The target is a histidine-containing phosphotransfer protein from Pentapetalae.

Target sequence: MNSNQLQHQVLYMRRSLFDQGYLDSEQLIQLEDLQDDANPNFVEEVVSLFYSDSARLIQNIEQTLSNRPVDFSRLDDILHQFKGSCSSIGAKKVKDACSQFREYCNAGNAEGCSRSFQLIKQEYETLRRRLESYFQMVKQAKAA

Starting nanobody, numbered sequentially rather than by an antibody scheme: EVQLVESGGGLVQAGGSLRLSCVASGIDIGDSNFAWYRQPPGNERDWVATILFLLTFDADSVKGRFTVSRDNAKNTLYLQMNSLEPEDTATYYCWDPKRKIWGQGTLVTVSS

Predicted structure:
């Protein structure tokens, strides 16, 4: 695939991420605007931190939900952090799922928390795969 | 009208500390991204630190010495600068990347 074809695919994937609600375009554009010669790897740093934070936070949610009684205050703290991490890259769908999960935590609804956790894991994994594919395409387009 | 106003600059001895403030008006600082930049005399503007919601990022040149934070109740962004060196002498600016707005700057001079 030549450079023009790769750039076209990058634009398609980017548009799809916005239209399907996976990324907030305003946030991604701001990250790109913060990347310059003085800070040439900023977007990569934010995305890398998002992946590592998300993995850790998901593991912590799972551990907390497996304990009895469920520590809803700890769940809320973890979800606050996860929502902040999602906001940093504009992970709109996962961020919205975090907000709904927090409502169940505030209500002390353990069953609702467990359902919300399954949703978050699914939405995060879908987002992670799409983002990895997108940024790999961006790198290939720059190299071609 | 959206405005960013920096303050807290001044003359400080090497090894000293300063805290810069950036007071926002016309926007809610808690829901936005912000960055600190600095411009040394006769040089280009350099990135110092960024805050994205709950996350912060620092340039290698200031890592471990400078800390960016925000106080949503005061609608104020802070830059805590410790262990200052003469190379930190610059005009410091806060930046709103969404609205493309710079503050007026505050001068920090670090003497040996």

Every structure and binding outcome below is computed, and none has been measured.

## Pro97→Val

The first mutant replaces Pro97, a CDR3 residue that rests against target Gln30 and Leu34. Engineered into the starting design, Pro97→Val tightens predicted binding, and the mutant becomes the reference, the best design so far and the basis for further substitutions.

Valine keeps both contacts, and binder Trp95 now reaches target Leu34. Removing the proline ring may let the loop settle more closely against this helix.

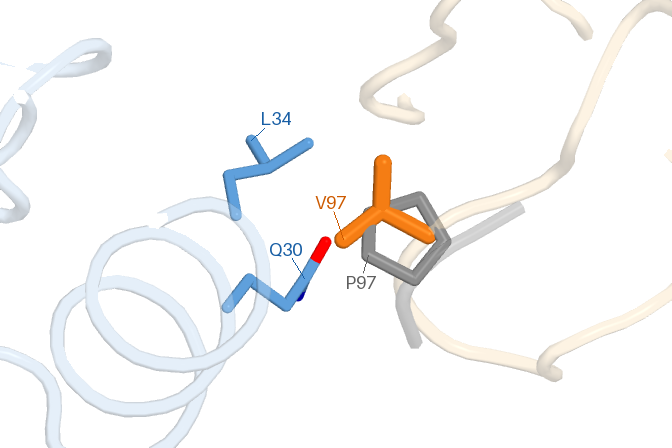
Pro97→Val beside target Gln30 and Leu34, with the old side chain in gray, the new one in orange and target residues in blue. In every panel, a dashed line is a polar contact in that particular model; the discussion ignores those that don't recur across predictions.

## Leu52→Val

In CDR2, Leu52 meets target Leu31, Phe42, Val46 and Ser88, a largely hydrophobic patch. With Leu52→Val, the nanobody is expected to rank below the reference, so leucine stays.

Valine, one carbon shorter, retains target Leu31 and Ser88 but loses Phe42 and Val46. It probably lacks the reach to fill the patch.

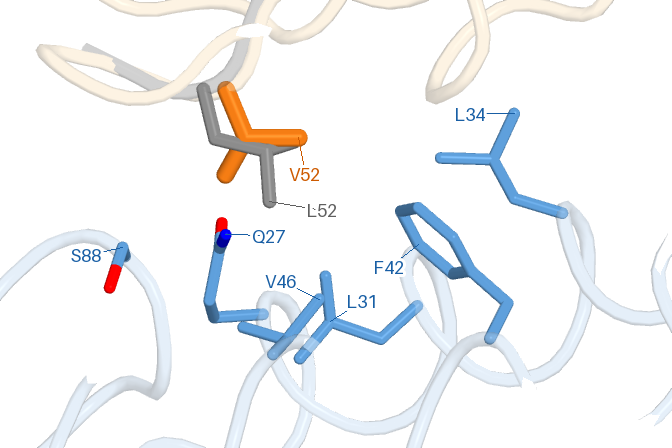
Leu52→Val among target Leu31, Phe42, Val46 and Ser88.

## Thr56→Ser and Phe57→Leu

Two CDR2 residues change together: Thr56, which has no lasting target contact, and Phe57, which lies on target Phe42, Val46 and Leu49. The predicted effect on binding is favorable, and both substitutions enter the reference.

Leu57 keeps those partners and adds target Glu45. Nearby, binder Phe53 gains contact with target Gln27 and a backbone hydrogen bond to Ser88. The smaller residues may seat the loop better, although neither can be credited alone.

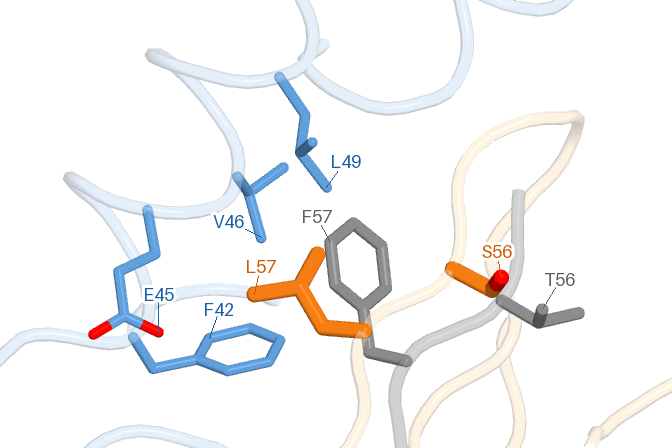
Thr56→Ser and Phe57→Leu with target Phe42, Glu45, Val46 and Leu49.

## Leu57→Ile

Binder Leu57, touching target Phe42, Glu45, Val46 and Leu49, is exchanged for its isomer. In predicted binding, the advantage goes to the reference.

Isoleucine touches the same residues, but binder Phe53, Leu54 and Leu55 lose target Gln27, Ser85 and Leu49, respectively. Branching next to the backbone may displace the neighboring stretch of loop.

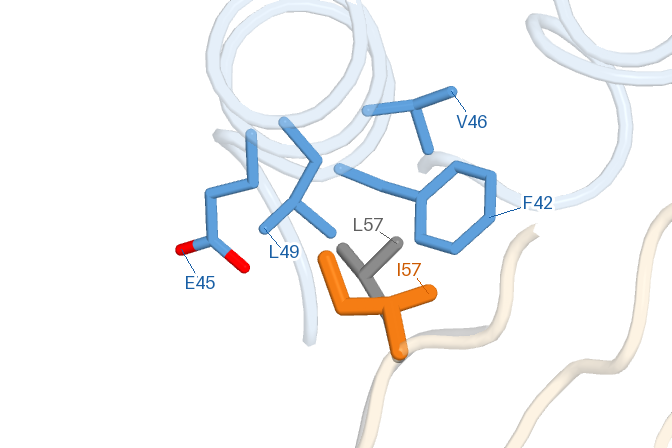
Leu57→Ile against target Phe42, Glu45, Val46 and Leu49.

## Thr50→Gln and Leu52→Asn

Amide side chains replace CDR2 Thr50, which contacts target Leu34 and Phe42, and Leu52, which now contacts target Leu31, Val46 and Ser88. Built into the reference, the pair greatly loosens predicted binding and is dropped.

The complex cannot be modelled reliably, so the new contacts are unknown. Burying amides against a hydrophobic surface is a plausible cost, since they give up hydrogen bonds to water.

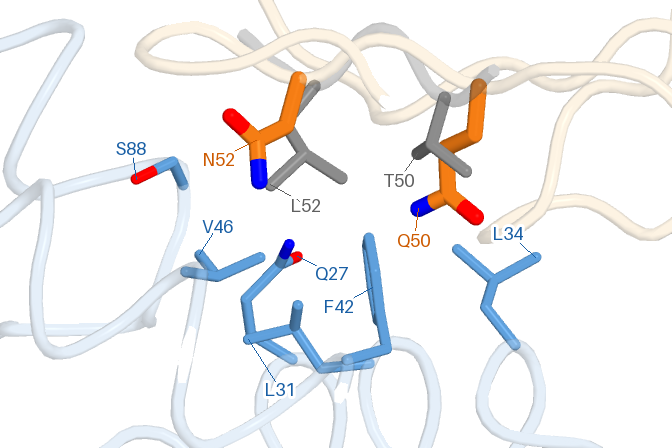
Thr50→Gln and Leu52→Asn near target Leu31, Leu34, Phe42 and Val46.

## Ser32→Glu

Ser32 in CDR1 makes no consistent contact with the target. With Ser32→Glu, the nanobody is predicted to rank alongside the reference, which is retained.

Glutamate finds no partner either, which probably explains why its charge is tolerated. Some CDR2 contacts shift without an evident net effect.

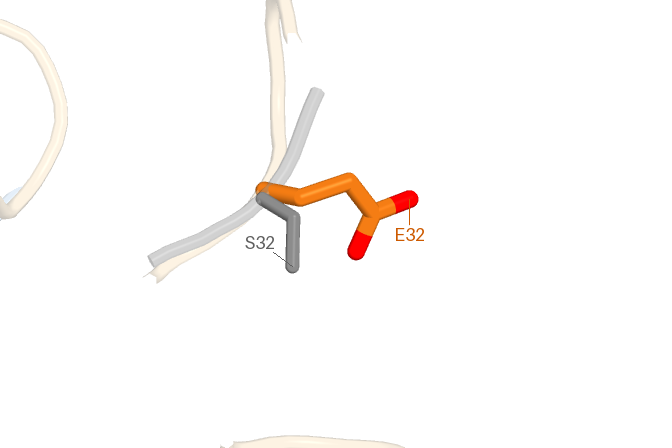
Ser32→Glu, with no target residue near enough to show.

## Leu52→Ser and Ser56→Val

This mutant alters binder Leu52, lying against target Leu31, Val46 and Ser88, and binder Ser56, which grazes target Leu49. The computed effect on binding is strongly unfavorable, and neither substitution is kept.

Ser52 forms hydrogen bonds to target Gln27 and Ser88 but gives up Leu31 and Val46, while Val56 remains peripheral. The new polar bonds seem a poor exchange for hydrophobic burial, though valine may share the blame.

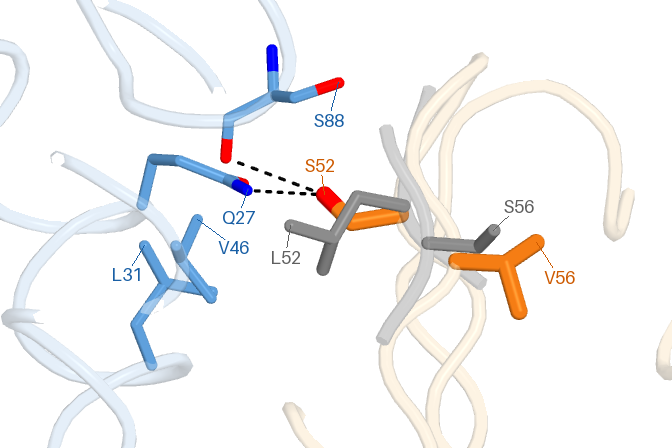
Leu52→Ser and Ser56→Val with target Gln27, Leu31, Val46 and Ser88.

## Leu54→Gly

Leu54 in CDR2 leans on target Gln81, Gly84 and Ser85, and its backbone hydrogen-bonds to Ser88. Glycine removes the side chain entirely. In predicted binding, the advantage goes to the mutant, which becomes the reference.

Gly54 keeps the bond to target Ser88 and adds a backbone-to-backbone hydrogen bond with Gly84, while binder Leu55 gains target Ser85. Small, flexible glycine probably lets the main chain approach a helix face that itself carries small residues.

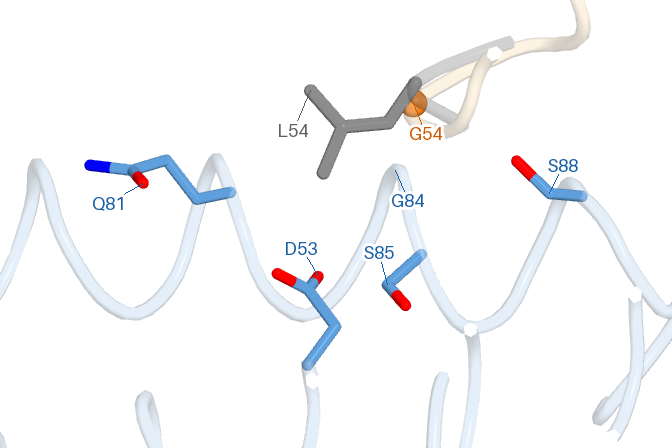
Leu54→Gly beside target Gln81, Gly84, Ser85 and Ser88.

## Phe34→Met and Leu57→Ala

Phe34 in CDR1 has no persistent target contact, whereas binder Leu57 covers target Phe42, Glu45, Val46 and Leu49. Introduced together, Phe34→Met and Leu57→Ala roughly preserve predicted binding, and the reference stands.

Met34 also lacks a partner, Ala57 only brushes the target, and binder Thr50 gains target Leu34. The contacts do not explain the tie well. Either bulk at position 57 is dispensable or another change offsets its loss.

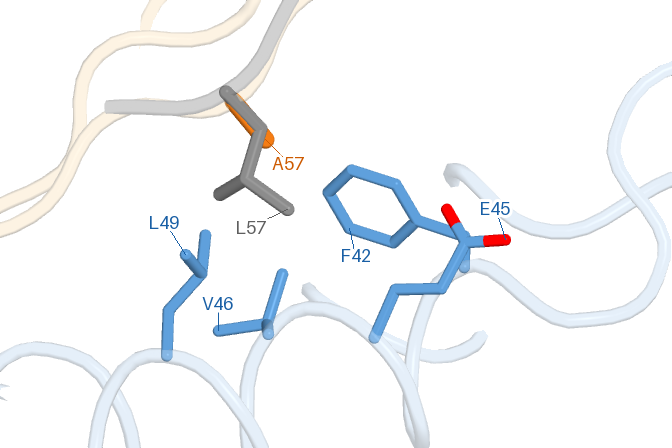
Leu57→Ala facing target Phe42, Glu45, Val46 and Leu49.

## Phe53→Tyr and Leu55→Arg

In CDR2, Phe53 touches target Gln27 and Ser87, and Leu55 nestles among target Leu49, Phe50, Asp53, Ser85 and Ser88. Both backbones hydrogen-bond to Ser88. With Phe53→Tyr and Leu55→Arg, the nanobody is expected to rank far below the reference, and the pair is dropped.

Tyr53 lies on target Gly84 and Ser87. Arg55 forms a salt bridge with target Asp53 but approaches the target's positive Arg56, and both backbone bonds disappear. Repulsion and lost fit probably outweigh the salt bridge, although the substitutions cannot be separated.

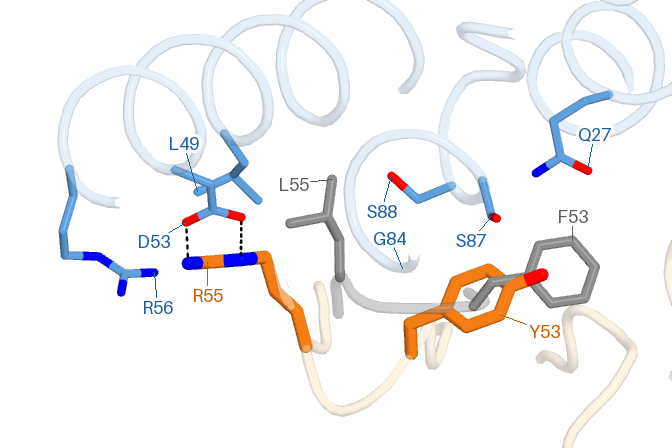
Phe53→Tyr and Leu55→Arg with target Leu49, Asp53, Arg56, Gly84 and Ser87.

## Leu52→Tyr

An aromatic ring replaces binder Leu52 where it meets target Leu31, Val46 and Ser88. The predicted effect on binding is strongly unfavorable, so leucine remains.

No dependable binding arrangement emerges. Tyrosine may be too large for the site, just as valine appears too short.

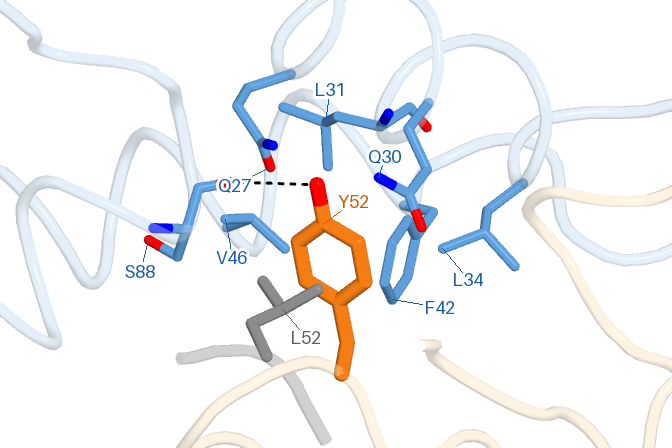
Leu52→Tyr amid target Leu31, Leu34, Phe42, Val46 and Ser88.

## Leu52→Ile and Leu55→Ile

Isoleucine replaces two binder leucines: Leu52, beside target Leu31 and Val46, and Leu55, beside target Leu49 and Phe50. In predicted binding, the reference keeps the advantage by a wide margin.

The mutant cannot be placed on the target with confidence. Because size and hydrophobicity hardly change, side-chain shape probably matters at one or both positions.

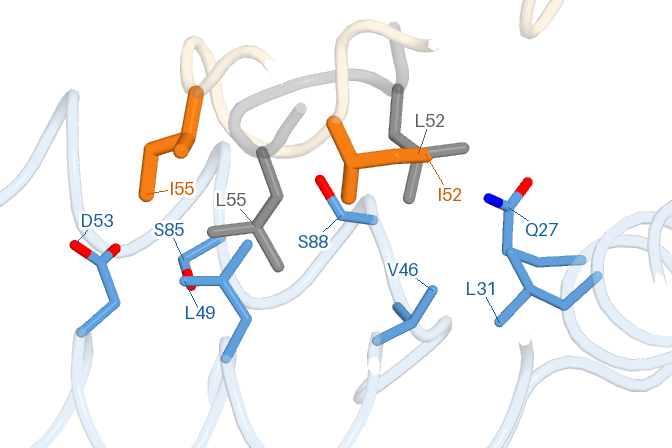
Leu52→Ile and Leu55→Ile superimposed on the reference pose, with target Leu31, Val46, Leu49 and Ser88.

## Thr50→Asp

Binder Thr50 sits against target Phe42. Engineered into the reference, Thr50→Asp sharply loosens predicted binding and is not kept.

Modelling yields no trustworthy complex to inspect. A likely penalty is the removal of water from a negative charge placed against a nonpolar ring.

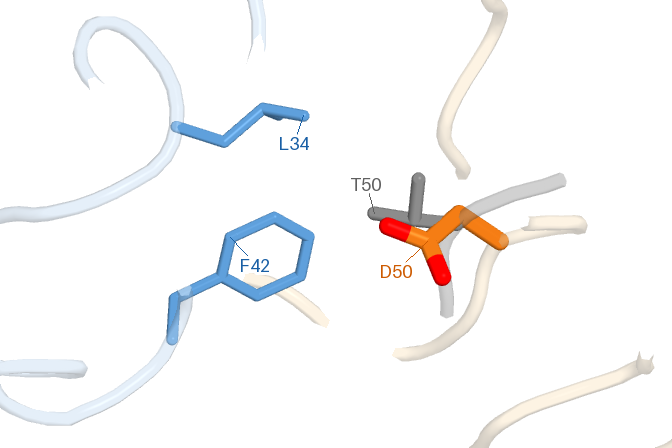
Thr50→Asp superimposed on the reference pose, near target Leu34 and Phe42.

## Asn33→Leu and Phe53→Trp

Asn33 in CDR1 hydrogen-bonds to target Gln27 and Gln30, while binder Phe53 touches target Gln27 and Ser87. With Asn33→Leu and Phe53→Trp, the nanobody is predicted to rank far below the reference, and both are discarded.

The binder shifts on the target. Leu33 meets target Gln30 and Leu34, and Trp53 moves to target Val46, Phe50, Ser85 and Ser88, hydrogen-bonding to Asp53. Binder positions 33 and 54 lose their hydrogen bonds, which may have helped fix the original orientation.

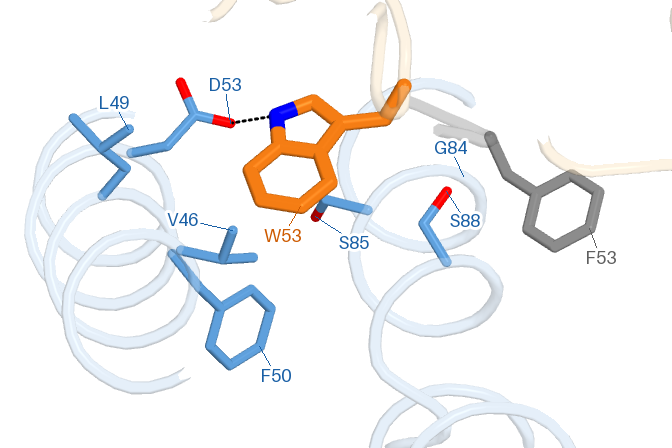
Phe53→Trp with target Val46, Phe50, Asp53, Ser85 and Ser88.

## Leu55→Gly

Glycine replaces binder Leu55, whose partners are target Leu49, Phe50, Asp53, Ser85 and Ser88. The computed effect on binding is strongly unfavorable, and the reference is unchanged.

Gly55 merely skims target Ser88, without the backbone hydrogen bond, and binder Leu57 loses target Leu49. Unlike the leucine removed at position 54, this one appears to anchor the loop.

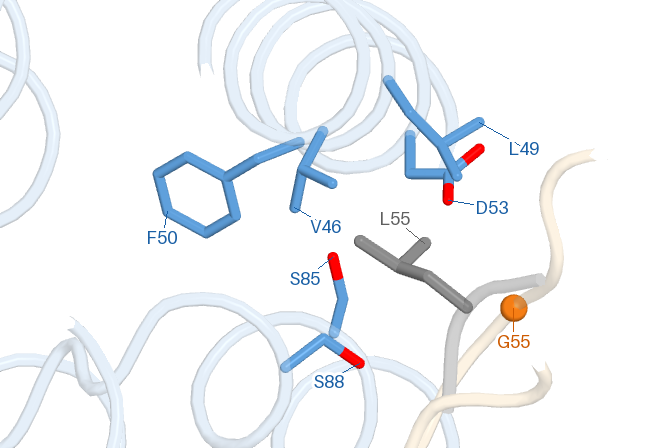
Leu55→Gly opposite target Leu49, Phe50, Asp53, Ser85 and Ser88.

## Leu55→Thr

The same leucine, lodged between target Leu49, Phe50 and the helix bearing Ser88, now becomes threonine. The comparison of predicted binding favors the reference.

Thr55 makes only glancing contact with target Leu49 and Ser88. The penalty is smaller than with glycine, perhaps because a short side chain still fills a little space and restrains the backbone.

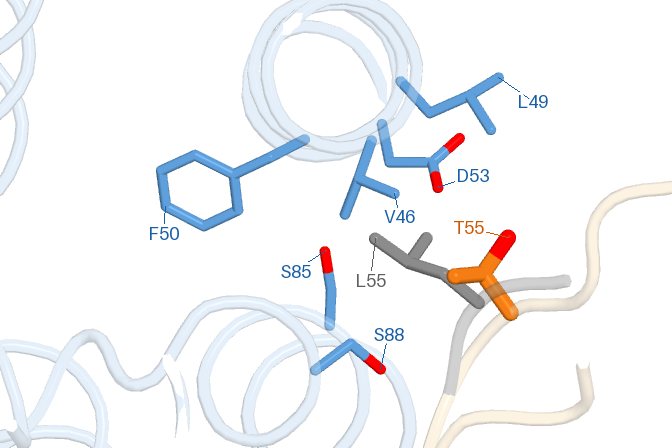
Leu55→Thr beside target Leu49, Phe50, Asp53, Ser85 and Ser88.

## Ser56→Asn

Binder Ser56 lies just within reach of target Leu49. Introducing Ser56→Asn leaves predicted binding about the same, and serine stays.

Asparagine makes the same marginal contact, suggesting that this side chain contributes little directly to the interface.

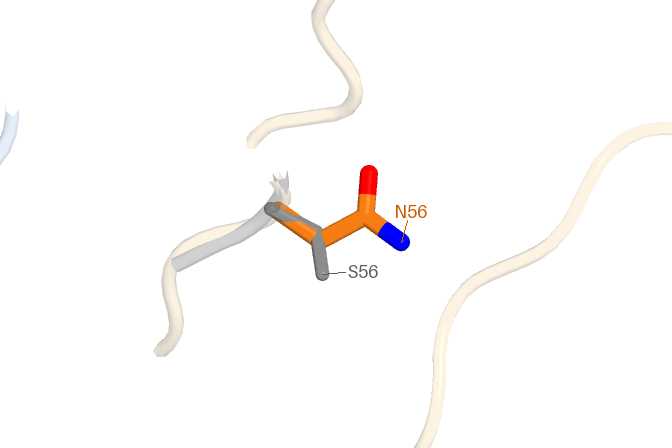
Ser56→Asn, with no target residue close enough to be drawn.

## Phe53→Trp

Tryptophan alone now replaces binder Phe53, which contacts target Gln27 and Ser87 and bonds through its backbone to Ser88. With Phe53→Trp, the nanobody is expected to rank below the reference, so phenylalanine is retained.

Trp53 keeps target Ser87 and the backbone bond but trades Gln27 for Gly84, so the larger ring may fit less well. The loss is milder than when Asn33→Leu accompanies it, implying that binder Asn33 also matters.

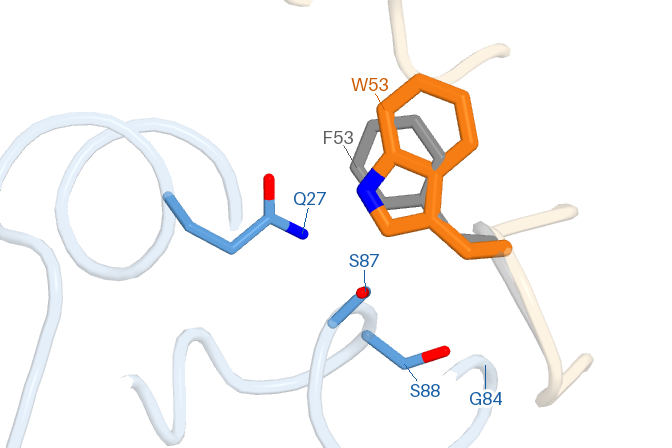
Phe53→Trp near target Gln27, Gly84, Ser87 and Ser88.

## What the target asks of a binder

The best design carries Leu54→Gly, Thr56→Ser, Phe57→Leu and Pro97→Val. It is predicted to bind far better than the starting nanobody, with a confidently modelled interface.

Final sequence: EVQLVESGGGLVQAGGSLRLSCVASGIDIGDSNFAWYRQPPGNERDWVATILFGLSLDADSVKGRFTVSRDNAKNTLYLQMNSLEPEDTATYYCWDVKRKIWGQGTLVTVSS

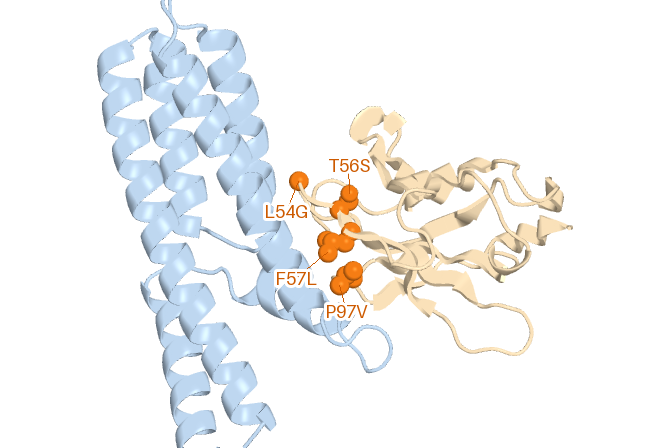
The final complex, with the target in pale blue, the binder in pale orange and side chains that differ from the start as orange spheres.

The predictions favor an interface carried by CDR2. Binder Leu52 covers target Leu31 and Val46, and binder Leu55 fits against target Leu49 and Phe50. Every mutant replacing either leucine fares worse. Between them, phenylalanine is preferred at 53 and glycine at 54, where the loop's backbone hydrogen-bonds to target Gly84 and Ser88.

Around this core, the models favor a small, uncharged threonine at binder position 50 against target Phe42, a hydrogen-bonding asparagine at 33 for target Gln27 and Gln30, and valine at 97 beside target Leu34. Leucine suits position 57 better than isoleucine, although alanine is tolerated alongside Phe34→Met. Positions 32 and 56 accept the polar replacements tried, without gain.

The predictions argue against charged or amide side chains facing the hydrophobic patch, larger rings at binder positions 52 and 53, and shortened or β-branched replacements for the two central leucines. New hydrogen bonds or salt bridges are unlikely to repay the loss of their packing.